# Shaping a minibinder for a GNAT family acetyltransferase

Our target was a GNAT family N-acetyltransferase from Rhodobacterales. The site was a patch of strands, helices and loops, with hydrophobic side chains bordered by charged ones. Every structure and binding effect you will meet came from computation, and none was measured.

The target: MGQAGIQDQKPCDLSDLILRPYRSSDRRAGFDVYYDAVRNGAARAYTSEQRAAWAPADAFRPETPDQMLDMVAFVAEHPDCAGRIEGFMAMERNGHLDRAFVRPGWMGRGLAQNLYDLLLEWARGAGLTQLTTEASHLARPFFAKNGWQVVAPEIITRDGVEIERFRMSLAL

The starting binder, 76 residues long: SKEERAKELLKVMEDLAEEAKKNEELKGQVEIMLEFFKNMMKSKKPSKYEKLFRNVLEDLVKEVAEYLKKLKKKKQ

This is the structural model for those sequences.
């Protein structure tokens, strides 16, 4: 019921989103983006069983350390709803892009590209010579258009459910 | 100039960094943003994100300054 009010609001323009570094107070909002992107946004490429195994209803673990605080991580915050995140990306300092999620309503609208460009700028400035990731079926075309190459397909198992993804890399 | 402003902010953050890194919530962002700004200032091409990152650096300096202010108050 509370999400209906948010869903009724018109999205702002891409240029109105506030791009900034991740901070500890974003932990729940970042999880909400991940959950929405997997459960709702990945439906065209993964079964409901696969999406539930990927992002279980009880996946939020606030009692564990927040690993994103040690990553190069940027969020896109809604200009009119403080704390609401529309997308985020996180890369380990060694160049492994660990997370890349946008809410379904932002898919194909350039938000992922804006977040990625920030990570790429950091990586080039840091002198990294290679980036890596494990891309879903949905993310693979995004990385391909940015020059990434598939290294190998990969099947992982979560709660007995097999999920295909792709190891990808980019030479800098 | 804007470059002089950014250099000034970077020096302030460098002076505060050792104490700021003792705060686990600030440590990562201090390290990441210091590295980013140092590299951006060495770049041959200006970043289209320079204004965004300058604003981020200003906000981070404020957060670090408030943290250090609280530490002085507790020591007294």
């Amino acid at each position: 019921m509370g999400q209906a009010g948010i869903q009724d609001q018109k999205p702002c323009d891409l240029s109105d989103l506030i791009l900034r570094p991740y901070r500890s107070s974003d932990r729940r909002a970042g999880f909400d983006v991940y959950y929405d992107a997997v459960r709702n946004g990945a439906a065209r490429a993964y079964t409901s069983e696969q999406r539930a195994a990927w992002a279980p209803a009880d996946a939020f673990r606030p009692e564990t350390p927040d690993q994103m605080l040690d990553m190069v991580a940027f969020v896109a915050e809604h200009p009119d709803c403080a704390g609401r995140i529309e997308g985020f990306m996180a890369m380990e300092r060694n160049g492994h892009l660990d997370r890349a999620f946008v809410r379904p309503g932002w898919m194909g609208r350039g938000l992922a590209q804006n977040l990625y460009d920030l990570l790429l700028e950091w990586a080039r400035g840091a002198g990294l010579t290679q980036l890596t990731t494990e891309a879903s079926h949905l993310a693979r075309p995004f990385f391909a258009k940015n020059g990434w190459q598939v290294v190998a397909p990969e099947i992982i198992t979560r709660d007995g459910v097999e999920i295909e993804r792709f190891r990808m890399s980019l030479a800098l | 100039s804007k470059e002089e402003r950014a250099k000034e902010l970077l020096k302030v953050m460098e002076d505060l960094a050792e104490e700021a890194k003792k705060n686990e919530e600030l440590k990562g962002q201090v390290e990441i943003m210091l590295e980013f700004f140092k590299n951006m200032m060495k770049s041959k091409k200006p970043s289209k994100y320079e204004k965004l990152f300058r604003n981020v650096l200003e906000d981070l300096v404020k957060e670090v300054a408030e943290y250090l202010k609280k530490l002085k108050k507790k020591k007294q």

The binder's second helix lay against the target's Val72, Arg93 and Trp122, and its third against Leu19, Pro21, Phe74 and Leu118. Each candidate was built on the best design so far and compared with it.

## Glutamate 63 to glutamine

Consider glutamate 63 to glutamine, on the binder's third helix, where the glutamate made no steady target contact. Predicted affinity rose, and we carried the replacement forward. Gln63 rested against the target's Arg23, while binder Lys51 and Asn55 gained hydrogen bonds to the target backbone. The benefit may have come from this helix settling differently.

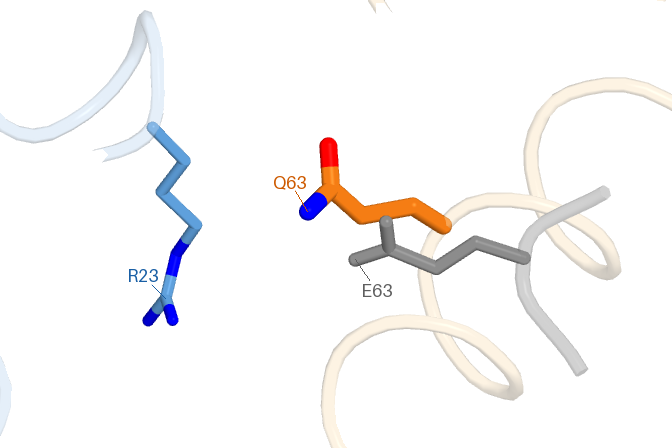
Glutamate 63 to glutamine beside Arg23, with the old side chain gray, the new one orange and target residues blue. Throughout, dashed lines are the polar contacts of just the one model drawn; the text goes by what most predictions agree on, which may be fewer bonds.

## Methionine 33 to alanine

Met33, on the second helix, lay against the target's Pro21 and Phe74. Introducing alanine sharply lowered predicted affinity. Ala33 made no steady contact, and neighboring Ile32 lost the target's Trp122. A methyl group was probably too short to fill this hydrophobic space.

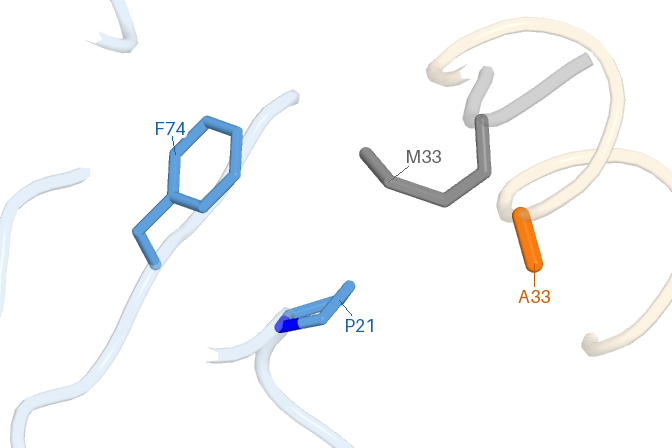
Methionine 33 to alanine, with the target's Pro21 and Phe74.

## Methionine 40 to isoleucine

Further along that helix, Met40 had no steady partner on the target. With isoleucine there, the binder was predicted to bind better, and this became the best design so far. Ile40 only grazed the target's Glu121, but binder Tyr49 gained a hydrogen bond to that glutamate, suggesting an indirect benefit.

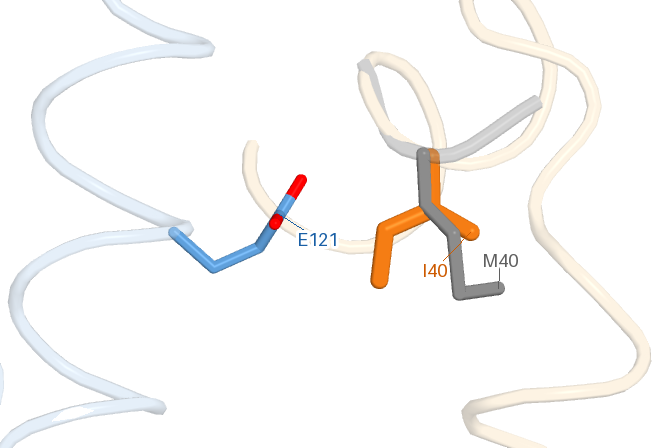
Methionine 40 to isoleucine, with the target's Glu121.

## Methionine 33 to tryptophan and glutamine 63 to tyrosine

Here the outgoing Met33 touched the target's Pro21 and Phe74, and Gln63 touched Arg23. After these replacements, the modelled binder held on more loosely. Trp33 kept Pro21 but lost Phe74, and Tyr63 hardly reached Arg23. Rigid rings may have fitted less well than flexible chains, though we could not separate their effects.

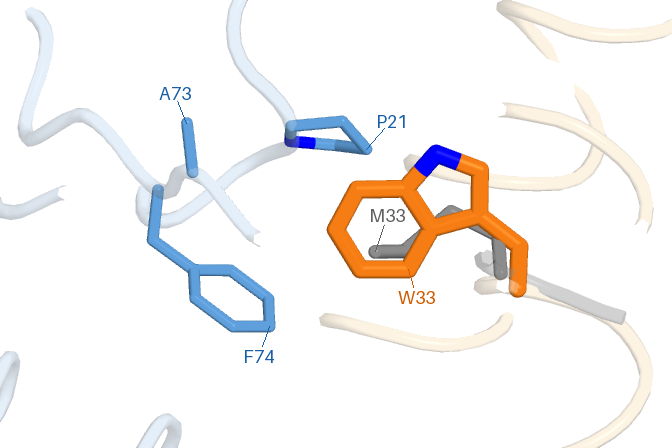
Methionine 33 to tryptophan, with the target's Pro21, Ala73 and Phe74.

## Lysine 45 to arginine and leucine 52 to valine

On the third helix, Lys45 formed a salt bridge with the target's Glu121, and Leu52 nestled against Phe74 and Leu118. Replacing them was predicted to reduce affinity. Arg45 kept the charge but lost the bridge, and the shorter Val52 traded Phe74 for Leu19. Either loss could have mattered.

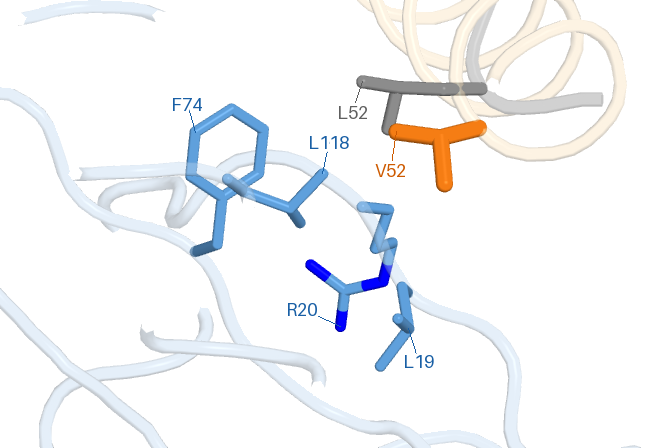
Leucine 52 to valine, with the target's Leu19, Arg20, Phe74 and Leu118.

## Isoleucine 32 to valine and isoleucine 40 to lysine

Now take Ile32, which sat among the target's Met71, Val72, Arg93 and Trp122, and Ile40, which skimmed Glu121. With valine and lysine in their places, computed affinity fell steeply. Val32 lost Met71 and Arg93, while Lys40 gained a salt bridge to Glu121. Perhaps the bridge could not repay the lost packing, or the lysine carried its own cost.

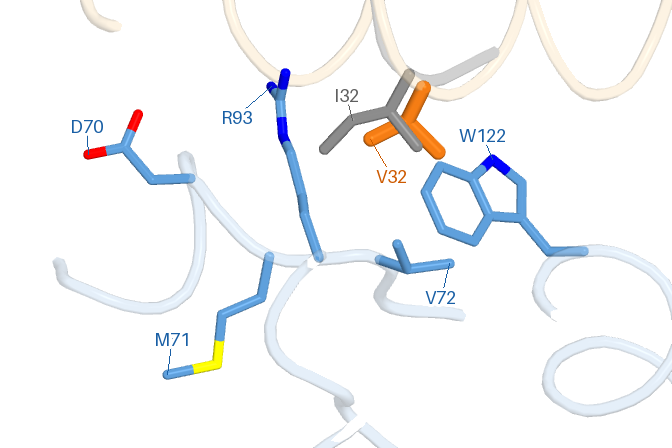
Isoleucine 32 to valine, with the target's Asp70, Met71, Val72, Arg93 and Trp122.

## Asparagine 39 to methionine

Asn39, on the second helix, hydrogen-bonded to the backbone of the target's Gly125. Introducing methionine greatly lowered predicted affinity. Met39 still touched Gly125 but could not supply that bond, and binder residues 32, 33 and 36 lost contacts too. The amide had probably helped hold the helix in position.

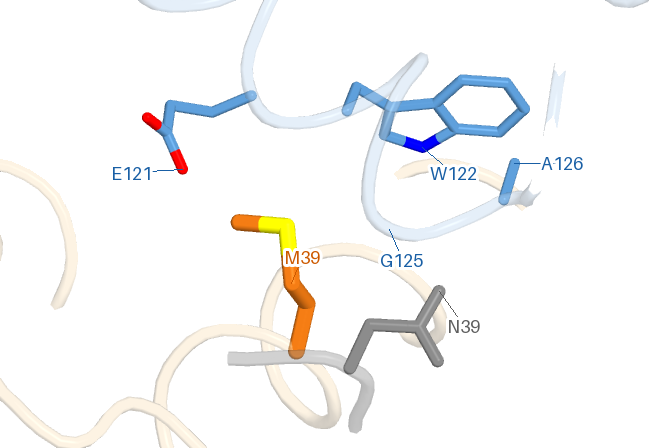
Asparagine 39 to methionine, with the target's Glu121, Trp122, Gly125 and Ala126.

## Isoleucine 32 to methionine and aspartate 59 to glutamate

Ile32 occupied its niche beside the target's Val72 and Trp122, while Asp59, on the third helix, formed a salt bridge with Arg23. This candidate was predicted to bind far worse. Glu59 kept the bridge, but Met32 merely brushed Arg93. That pointed toward position 32, where being hydrophobic seemed insufficient without the matching shape.

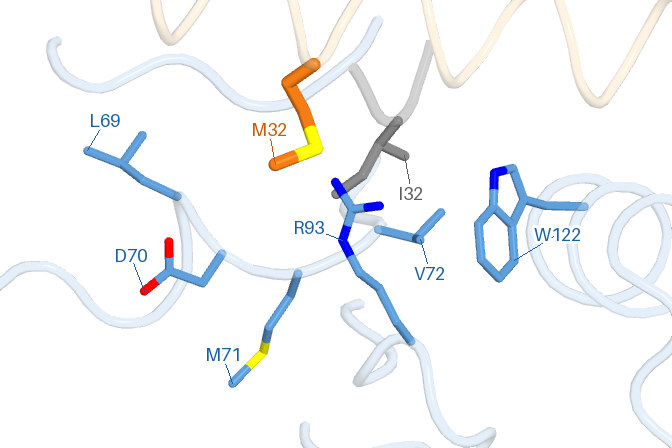
Isoleucine 32 to methionine, with target residues including Met71, Val72, Arg93 and Trp122.

## Methionine 41 to valine and valine 56 to threonine

Met41, on the second helix, had no steady target contact, and Val56, on the third, leaned on the target's Pro21. After these replacements, the modelled binder held on more tightly, so we kept both. Val41 remained without a partner, the similarly shaped Thr56 retained Pro21, and binder Gln29 gained a hydrogen bond to the backbone of the target's Leu69. The contacts did not reveal which replacement helped.

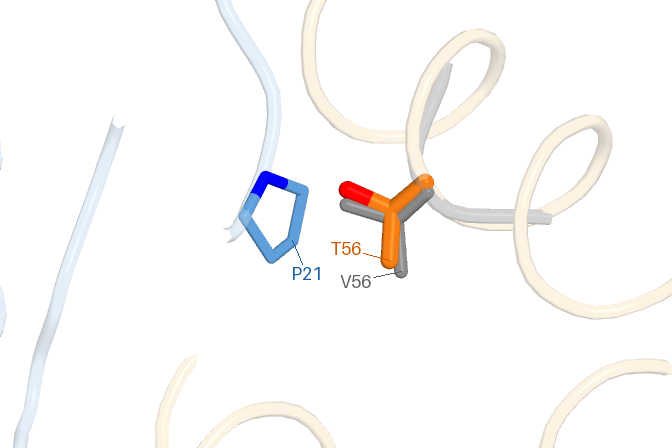
Valine 56 to threonine, with the target's Pro21.

## Leucine 60 to tyrosine

Leu60, on the third helix, made no steady target contact. Tyrosine there was predicted to reduce affinity severely. Tyr60 reached the target's Pro21, but binder Gln29 and Tyr49 lost hydrogen bonds to Leu69 and Glu121, respectively. Accommodating the ring may have shifted both helices.

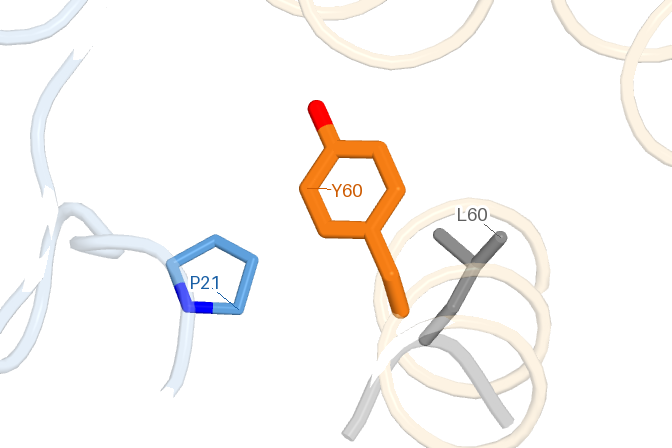
Leucine 60 to tyrosine, with the target's Pro21.

## Glutamine 29 to lysine and isoleucine 32 to glutamate

Consider two second-helix residues: Gln29, hydrogen-bonded to the target backbone at Met68, Leu69 and Met71, and Ile32, seated beside Val72 and Trp122. With lysine and glutamate there, predicted affinity dropped far. Lys29 had no steady contact, and Glu32 kept only Arg93, now through a salt bridge. Charge apparently could not substitute for the lost bonds and hydrophobic fit.

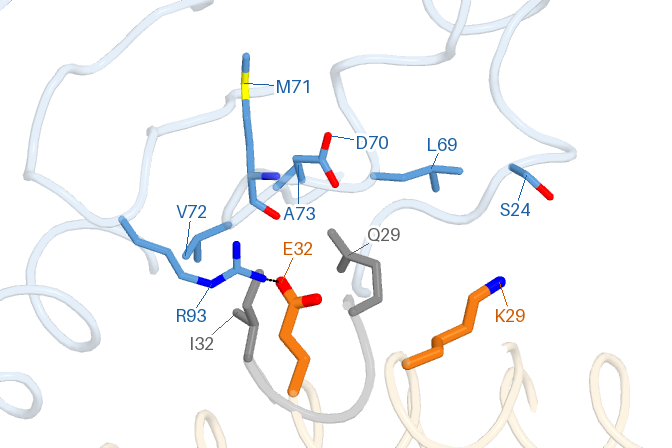
Glutamine 29 to lysine and isoleucine 32 to glutamate, with target residues including Leu69, Met71, Val72 and Arg93.

## Leucine 52 to phenylalanine and aspartate 59 to serine

Leu52 touched the target's Leu19, Phe74 and Leu118, and Asp59 paired with Arg23. Introducing phenylalanine and serine left predicted affinity about the same, and we did not adopt them. Phe52 additionally reached Arg20 and Pro21, while Ser59 offered Arg23 a hydrogen bond in place of the salt bridge. Gains and losses may have cancelled.

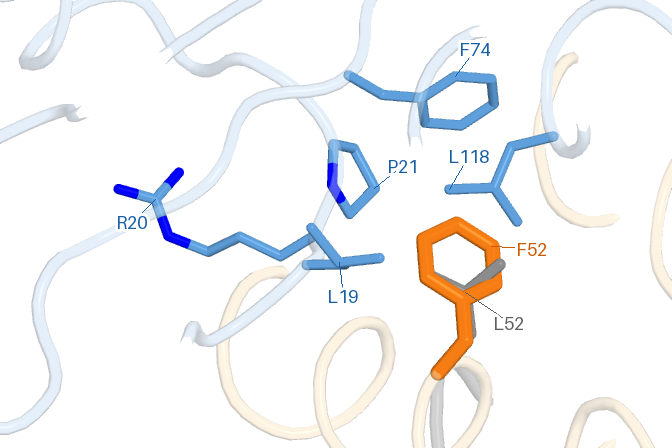
Leucine 52 to phenylalanine, with the target's Leu19, Arg20, Pro21, Phe74 and Leu118.

## Phenylalanine 36 to glycine

Phe36, on the second helix, pressed against the target's Phe74, Glu121 and Trp122. The glycine candidate was predicted to bind much worse. Gly36 scarcely met Trp122, and binder Gln29 lost its bonds to Met68 and Leu69. Removing the ring probably left a hollow, and glycine also tends to destabilize helices.

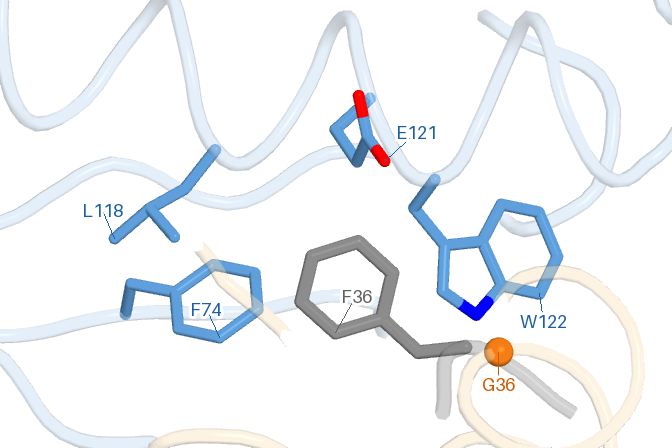
Phenylalanine 36 to glycine, with the target's Phe74, Leu118, Glu121 and Trp122.

## Glycine 28 to phenylalanine and leucine 52 to tyrosine

Gly28, on the second helix, lightly contacted the target's Leu69, Asp70 and Arg93, while Leu52 lay against Leu19, Phe74 and Leu118. After these replacements, the modelled grip was looser. Phe28 met Asp70 and Met71, and Tyr52 spread to Arg20 and Pro21, but binder Gln29 and Ile32 lost contacts. Crowding at 28 was plausible, though the tyrosine's hydroxyl could also have been responsible.

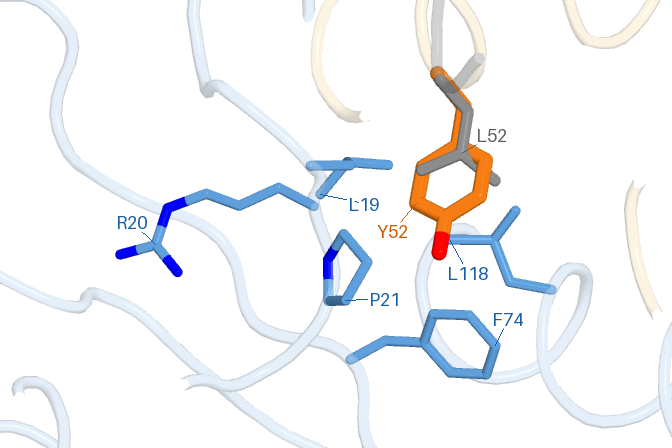
Leucine 52 to tyrosine, with the target's Leu19, Arg20, Pro21, Phe74 and Leu118.

## Isoleucine 32 to arginine and phenylalanine 36 to glutamine

Ile32 and Phe36 shared the target's Trp122, and also touched Val72 and Phe74, respectively. Replacing both was predicted to reduce affinity drastically. No reliable placement of the binder emerged, so we could not read new contacts. Polar side chains presumably suited this hydrophobic patch poorly.

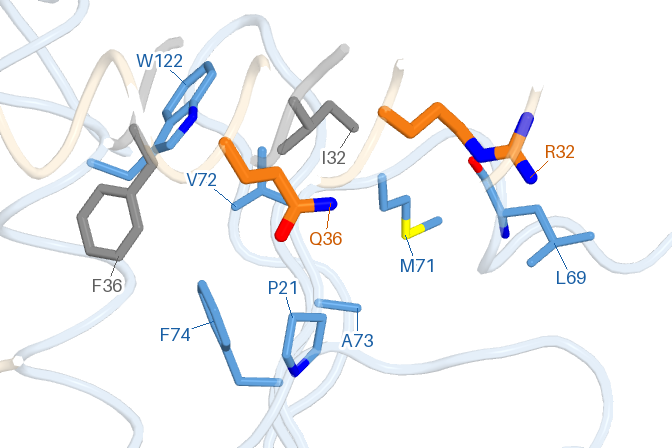
Isoleucine 32 to arginine and phenylalanine 36 to glutamine, with target residues including Val72, Phe74 and Trp122.

## Glutamate 35 to leucine

Take Glu35, on the second helix, lying against the target's Trp122. With leucine there, predicted affinity was essentially unchanged, and we kept the glutamate. Leu35 touched Trp122 and added Ala126, suggesting that the charge mattered little here.

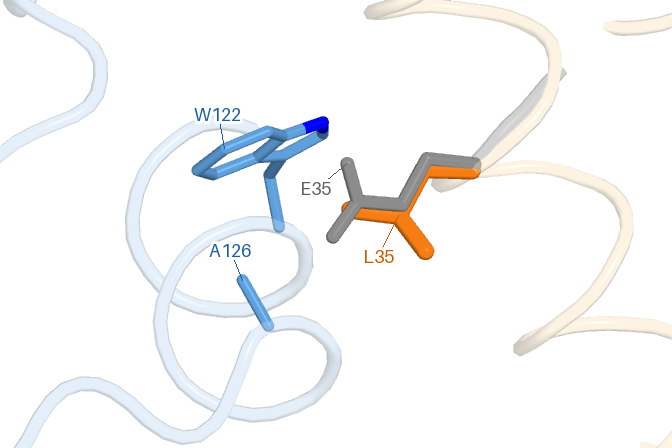
Glutamate 35 to leucine, with the target's Trp122 and Ala126.

## The best design overall

The best design combined methionine 40 to isoleucine, methionine 41 to valine, valine 56 to threonine and glutamate 63 to glutamine. It was predicted to bind far better than the starting binder, with a confidently modelled interface.

Its sequence: SKEERAKELLKVMEDLAEEAKKNEELKGQVEIMLEFFKNIVKSKKPSKYEKLFRNTLEDLVKQVAEYLKKLKKKKQ

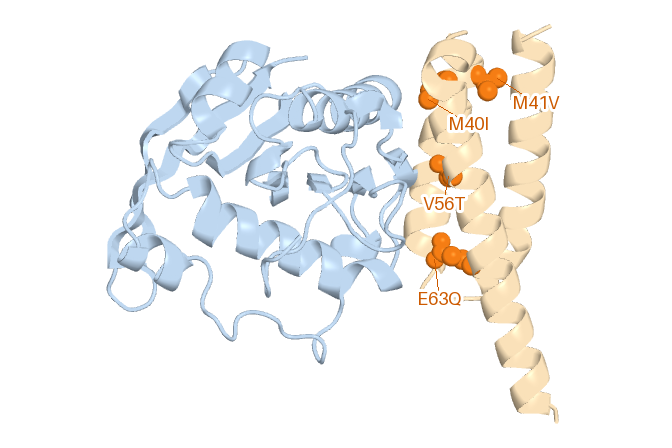
The final complex, with the target pale blue, the binder pale orange and the side chains that differ from the start as orange spheres.

## What this target wanted

The predictions favored a closely fitted hydrophobic center on the binder: branched Ile32 against the target's Val72 and Trp122, flexible Met33 against Pro21 and Phe74, and aromatic Phe36 against Phe74 and Trp122. Leu52 extended it toward Leu19 and Leu118, and phenylalanine was tolerated there alongside Ser59. The evidence for positions 32 and 52 came entirely from paired replacements.

Around that center, the predictions favored amides that bonded to the target backbone, Asn39 and probably Gln29. The best design also met the target's Glu121 with Lys45 and Tyr49, and Arg23 with Asp59 and Gln63. The gains came from modest replacements outside the center.

The predictions argued against shrinking the central side chains, making them polar, or adding a bulky ring at 60, and perhaps at 28 or 33. A new contact or salt bridge was no assurance of better predicted binding when established contacts were lost.